Side-chain changes in a minibinder against adenosylcobinamide kinase

The surface covered by the binder was made largely of loops: a glycine-rich stretch bearing a tyrosine, a short hydrophobic segment, and a turn where a tryptophan sat beside a histidine. It belonged to adenosylcobinamide kinase from Bacillaceae, an enzyme of cobalamin biosynthesis. All complexes described here were modeled, so both the structures and the binding outcomes are predictions rather than measurements.

Target sequence: MHIIIGGAYAGKREHAAGSYPEAEWVKAGSDNLSGSAVTIVDNCEMLLREGRSSEEVLSWLHTLAERTHLVVILEEMGNGIVPAESSDRRLRDENGRLARKLVAAAETVDYAWHGLVDRRKP

Starting binder, a helical protein of 90 residues: SEIREISEELLEAIREDPEGYREIMLKYIDRLERIIDSLEFKDEELRRLFKHMFEFKRKTVDEVDDPEEYAEHFLGDLLELWERYEEEQQ

Co-folded model of the target and the binder:
Amino acid sequence: MHIIIGGAYAGKREHAAGSYPEAEWVKAGSDNLSGSAVTIVDNCEMLLREGRSSEEVLSWLHTLAERTHLVVILEEMGNGIVPAESSDRRLRDENGRLARKLVAAAETVDYAWHGLVDRRKP
Amino acid sequence: SEIREISEELLEAIREDPEGYREIMLKYIDRLERIIDSLEFKDEELRRLFKHMFEFKRKTVDEVDDPEEYAEHFLGDLLELWERYEEEQQ
Repeated sequence: MHIIIGGAYAGKREHAAGSYPEAEWVKAGSDNLSGSAVTIVDNCEMLLREGRSSEEVLSWLHTLAERTHLVVILEEMGNGIVPAESSDRRLRDENGRLARKLVAAAETVDYAWHGLVDRRKP
Repeated sequence: SEIREISEELLEAIREDPEGYREIMLKYIDRLERIIDSLEFKDEELRRLFKHMFEFKRKTVDEVDDPEEYAEHFLGDLLELWERYEEEQQ
């Protein structure tokens, strides 16, 4: 599993597409794989917004990782000035838990920052 | 600090006029860069990180679906670099 993590608009999708130009892009929550050797999943935060826990999202990602080389794009929810609502704080907490679990499970971790990419793992 | 005050102004300006976000972002990036350019750095790598971030944001300003999210992530990263600058001055 290869994780690409970084803030919004940091160049994560461009890095994923450049690294895996023939990968299939799959919507968060879908099990409809075409049998591609590499699969890219973006926008997993949408599943958290819909009420799934970080554990539930991780479990779903592991089912995909059994069938394909999985690439996960994860947005880092940084320290904004102030979250607008308490539900946004729960989303940030769940996203942080998901990020830690994915970094622990992944073989490869890249951090994207304003178009720069830093290989953090291996 | 002036960086923090400008950051708050940028968010308010985006929230009041999201359709004008491109001009607002570029104006505030210019203001922030002028301040950074006036500072003395112990670590020139930190100066380069500020300048790189400003350049990248200028290049990507037209690729934005959510102006408020774009600004929030920019300012979060900006303030993190600013904290490093403040620590360096101690």

Each trial was compared with the template, meaning the best design up to that point. All changes were made in the binder.

Trial 1 made the change E69S in the fourth helix, which was predicted to be neutral. The binder could not be placed reliably on the target with either glutamate or serine there, so no contacts could be compared. The starting design remained the template.

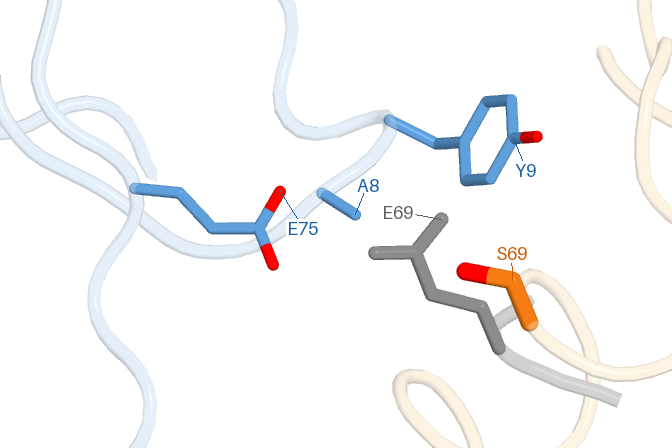
E69S near target Ala8, Tyr9 and Glu75, with the old side chain in gray, the new one in orange and target residues in blue. In every panel, a dashed line is a polar contact in that particular model; only those that persist from model to model count as bonds in the text.

Trial 2, F56Y in the third helix, gave a better predicted binder and a new template. The complex now had a well-defined arrangement, in which Tyr56 lay against target Ala10, His114 and Gly115 and hydrogen-bonded to the backbone of Gly11. Tyrosine differs from phenylalanine only by a hydroxyl, which probably helped locate the ring among the exposed backbone groups of these loops.

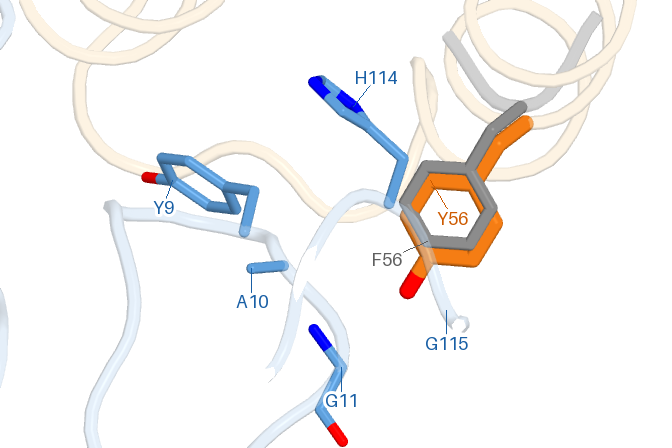
F56Y with target Ala10, Gly11, His114 and Gly115.

In trial 3, Y56V was predicted to weaken binding greatly and was discarded. The model no longer settled on a placement. Valine has neither the reach nor the hydroxyl of tyrosine, and together with the phenylalanine result this suggested that the site favored a ring with a polar tip.

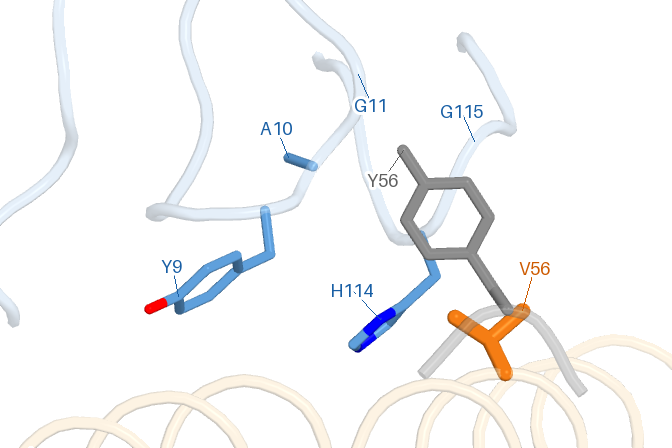
Y56V with target Ala10, Gly11, His114 and Gly115.

Trial 4 combined L75K and D77L in the fourth helix and was computed to be highly unfavorable. In the template, Leu75 rested on target Ile81, while Asp77 hydrogen-bonded to target Asn79, Trp113 and His114. The variant put a charge at a hydrophobic contact and a hydrocarbon at a polar one, and its position on the target became uncertain. Either change could have been responsible, and neither was kept.

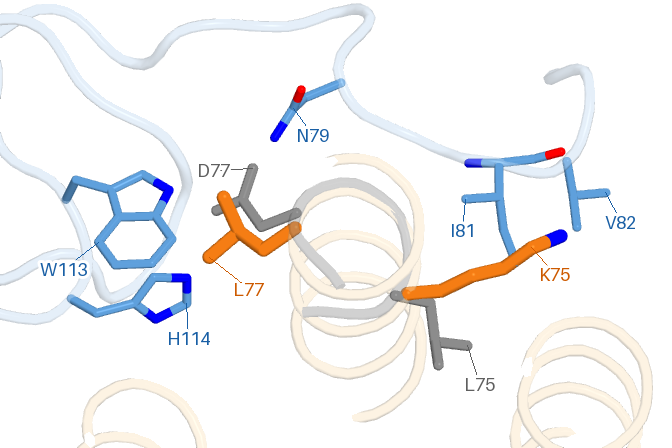
L75K and D77L laid onto the earlier design's pose, with target Asn79, Ile81, Trp113 and His114.

Trial 5 introduced L11V, L49E, L75Q and L81V, giving a much poorer predicted binder that was set aside. Binder Leu11 had touched target Val82, Leu75 had touched Ile81, and Leu49 and Leu81 had both leaned on Trp113. With all of these shortened or made polar, no reliable complex emerged. Lost hydrophobic contact was a plausible cause, but it could not be assigned to one position.

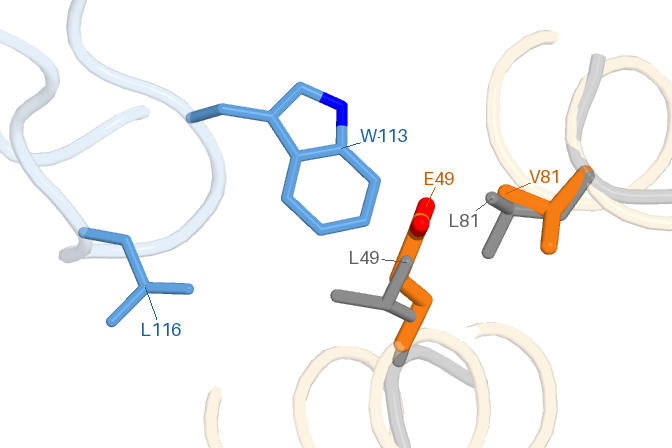
L49E and L81V with target Trp113 and Leu116.

Trial 6 made D77L alone, and this variant was predicted to bind far more weakly. Again the binder had no dependable placement, and the template stood. Leucine cannot make the side-chain hydrogen bonds that Asp77 had made around target Trp113 and His114. This change was enough to account for the outcome of trial 4, leaving the effect of L75K unknown.

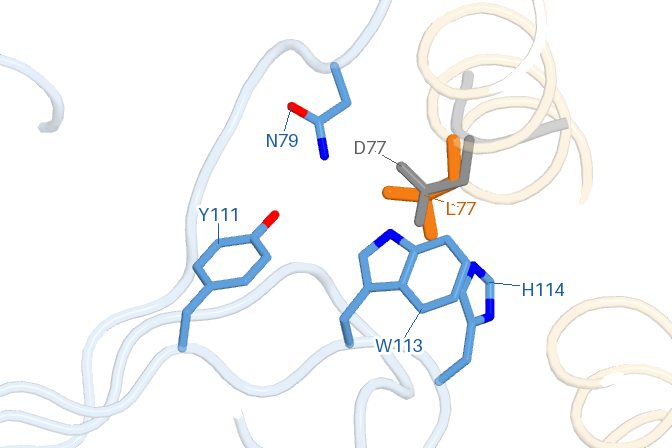
D77L with target Asn79, Trp113 and His114.

H73Y, in trial 7, was predicted to strengthen binding and was carried forward. His73, in the fourth helix, had contacted only target Gly7 and Ala8. Tyr73 kept both, reached Glu75, Asn79 and Gly80, and hydrogen-bonded to Glu75. Binder Lys57 also gained a hydrogen bond to the backbone of target Tyr9. The longer side chain appeared to bridge two parts of the surface where histidine had reached one.

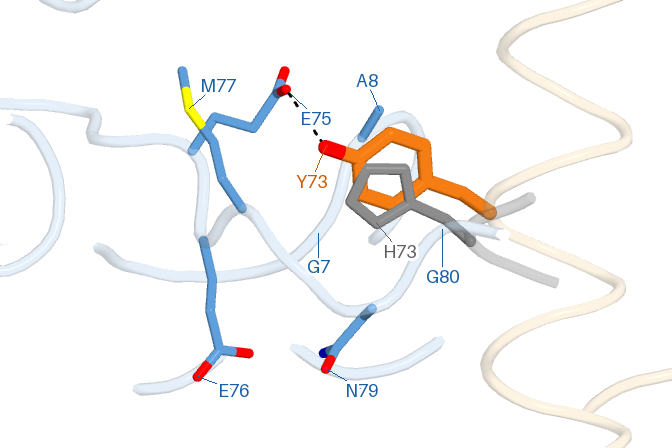
H73Y with target Gly7, Ala8, Glu75, Asn79 and Gly80.

Trial 8 made D66E in the loop between the third and fourth helices, with essentially no change in predicted binding. Both residues hydrogen-bonded to target Tyr9 through their own backbone, which probably made the extra methylene unimportant. The bond from binder Tyr56 to target Gly11 disappeared without evident cost. Asp66 was retained.

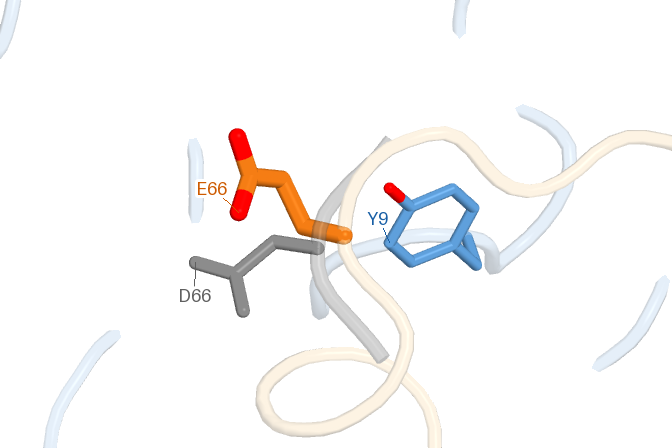
D66E with target Tyr9.

In trial 9, D77N was predicted to be deleterious and was not adopted. In this template Asp77 touched target His114 and hydrogen-bonded to it. Asn77 touched both Trp113 and His114, but its hydrogen bond went to Trp113. As the two side chains are similar in size, the loss of the His114 bond or of the charge was the likelier explanation.

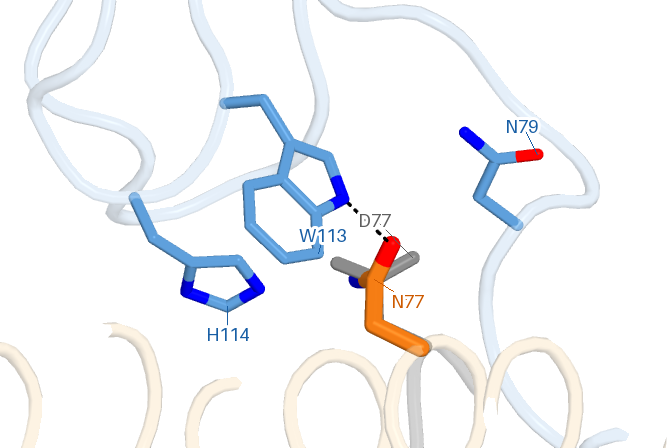
D77N with target Asn79, Trp113 and His114.

Trial 10 brought together M53A, D65E, D66M and Y73I and was predicted to weaken binding sharply. Met53 had lain against target Trp113 and His114, Asp65 had only grazed Tyr9, Asp66 had bonded to Tyr9 through its backbone, and Tyr73 had spanned from Gly7 to Gly80. The variant lacked a well-defined complex and was dropped. Shortening Met53 and removing the Tyr73 ring were both reasonable suspects, though neither was tested alone.

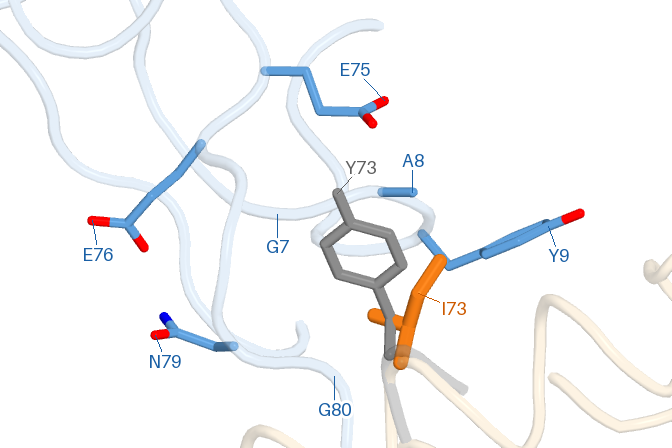
Y73I with target Gly7, Ala8, Glu75, Asn79 and Gly80.

Trial 11 paired K57S with D77S, and the variant was predicted to bind more tightly, becoming the template. Ser57 gave up the lysine's hydrogen bond to target Tyr9 and only brushed His114. Ser77 preserved the hydrogen bond to His114 and also touched Trp113. Binder Tyr73 left target Ala8, gaining Tyr9, Ala10 and a bond to the His114 backbone, while Tyr56 lost Ala10 and Gly11. The smaller side chains may have let the binder settle differently around His114, but their contributions could not be separated. A negative charge at position 77 was evidently not required in this setting.

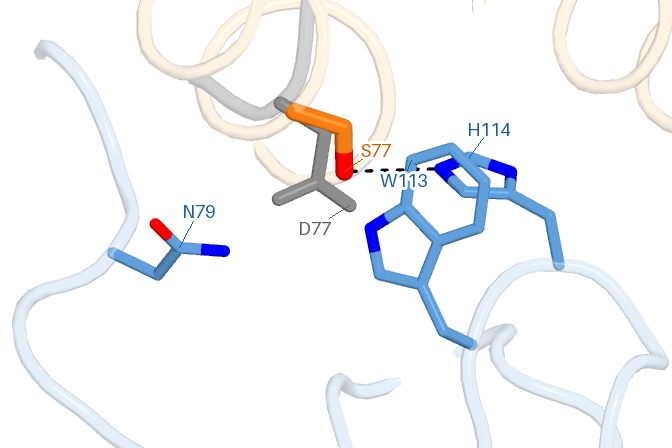
D77S with target Asn79, Trp113 and His114.

Trial 12, E72I with Y73F, was computed to be strongly unfavorable and was discarded. Position 72 touched target Val82 both before and after. Tyr73 had contacted Gly7, Tyr9, Ala10 and His114, whereas Phe73 lay against Gly7, Ala8, Glu76 and Met77, with no bond to the His114 backbone. Binder Glu69 also lost target Tyr9, and new hydrogen bonds from Tyr56 and Ser77 did not compensate. The missing hydroxyl was the most apparent cause, although E72I could have contributed.

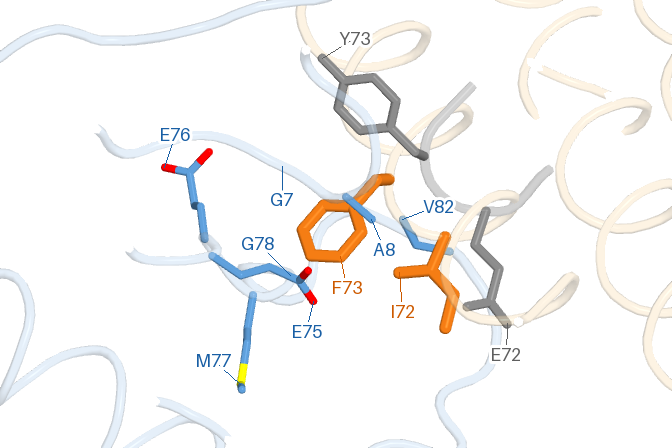
E72I and Y73F with target Gly7, Ala8, Glu76, Met77 and Val82.

Trial 13 made Y21H, L49K, E69H and A71L, a set that was predicted to be beneficial and was carried forward. Glu69 had sat close to the like charge of target Glu75, and His69 hydrogen-bonded to that residue instead. Lys49 touched target Trp113 as leucine had, presumably through its aliphatic stem, and positions 21 and 71 made no consistent target contact. Elsewhere, binder Tyr56 and Thr60 engaged target Tyr9 and Tyr73 moved from Tyr9 to Ala8, while Met53 and Ser77 lost Trp113. Turning a repulsion into a hydrogen bond was an attractive but unisolated explanation. Merely removing that charge had not helped in trial 1, albeit in a design with no settled placement.

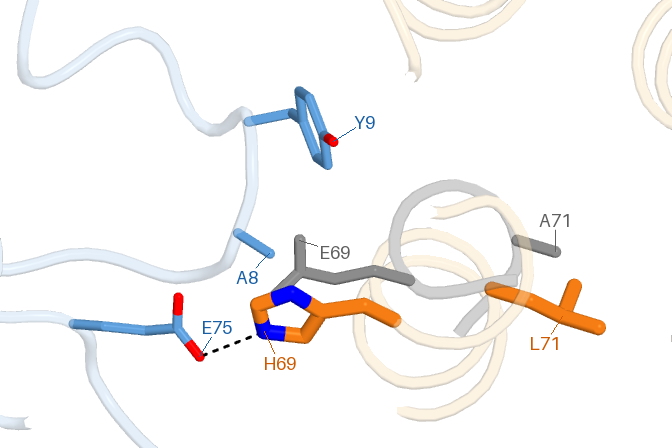
E69H and A71L with target Ala8, Tyr9 and Glu75.

With S77Y, trial 14 produced a far poorer predicted binder, and serine stayed. Ser77 had fitted against target His114 and hydrogen-bonded to it, but with tyrosine the binder could not be reliably positioned. Since both residues carry a hydroxyl, bulk was the probable problem.

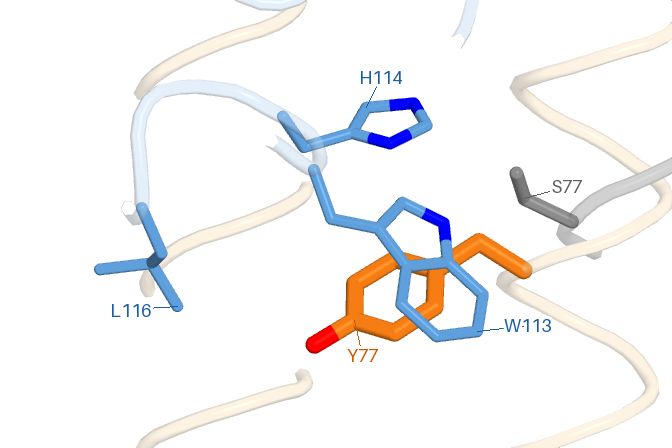
S77Y with target Trp113, His114 and Leu116.

Trial 15, Y70F in the fourth helix, was predicted to be neutral and left the template unchanged. Either ring lay against target Tyr9, suggesting that this hydroxyl added little. Binder Tyr73 gained contact with target Tyr9, while Tyr56 lost its hydrogen bond to that residue's backbone.

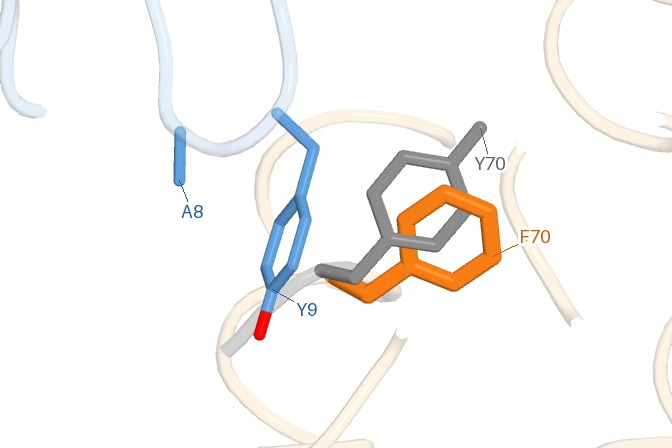
Y70F with target Ala8 and Tyr9.

Trial 16 combined K49R, M53N, D66A and L81W, which were predicted to be highly deleterious together and were not kept. Binder Lys49 and Leu81 had contacted target Trp113, Met53 had contacted His114, and the Asp66 backbone had bonded to Tyr9. No dependable complex remained. Crowding near Trp113 or loss of the methionine contact might have been responsible, but the contacts could not distinguish them.

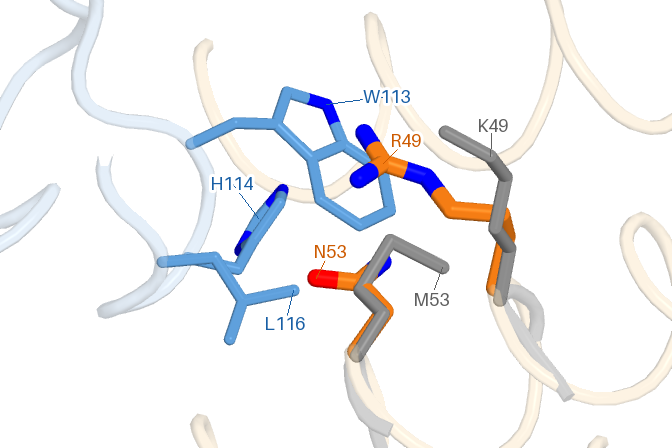
K49R and M53N laid onto the earlier design's pose, with target Trp113, His114 and Leu116.

The best design overall came from trial 13 and carried Y21H, L49K, F56Y, K57S, E69H, A71L, H73Y and D77S. It was a far better predicted binder than the start, and its interface was modeled with confidence.

Final binder: SEIREISEELLEAIREDPEGHREIMLKYIDRLERIIDSLEFKDEELRRKFKHMFEYSRKTVDEVDDPEHYLEYFLGSLLELWERYEEEQQ

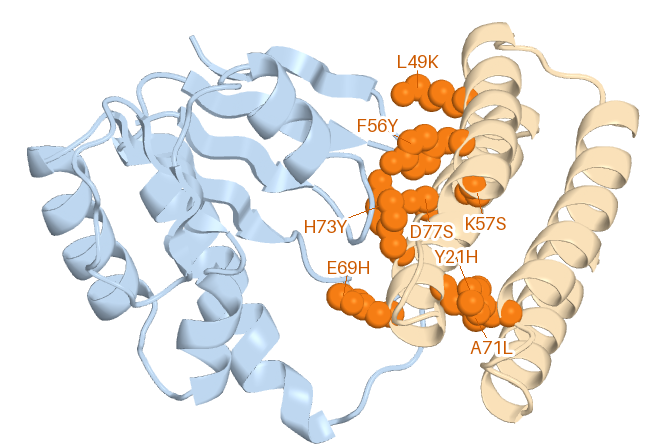
The whole final complex, with the target in pale blue, the binder in pale orange and the side chains that differ from the start as orange spheres.

The predictions favored a binder that held the target's Tyr9 loop and its Trp113–His114 turn together. Tyrosines at binder positions 56 and 73 bridged these features and hydrogen-bonded to the target backbone. Position 77 favored a small polar side chain able to bond to target His114, such as serine or aspartate. Position 70 accepted either tyrosine or phenylalanine against target Tyr9, and position 66 either aspartate or glutamate. Histidine at 69 beside target Glu75 and serine at 57 belonged to favorable combinations but were never isolated. Binder Lys49, His52 and Leu81 covered target Trp113, Met53 touched His114, and Leu79 touched Ile81.

The predictions argued against valine or phenylalanine at 56, and against leucine, tyrosine or, less severely, asparagine at 77. With less certainty, because other changes came along, they also disfavored removing the hydroxyl at 73 or replacing several of the hydrophobic contact residues at once.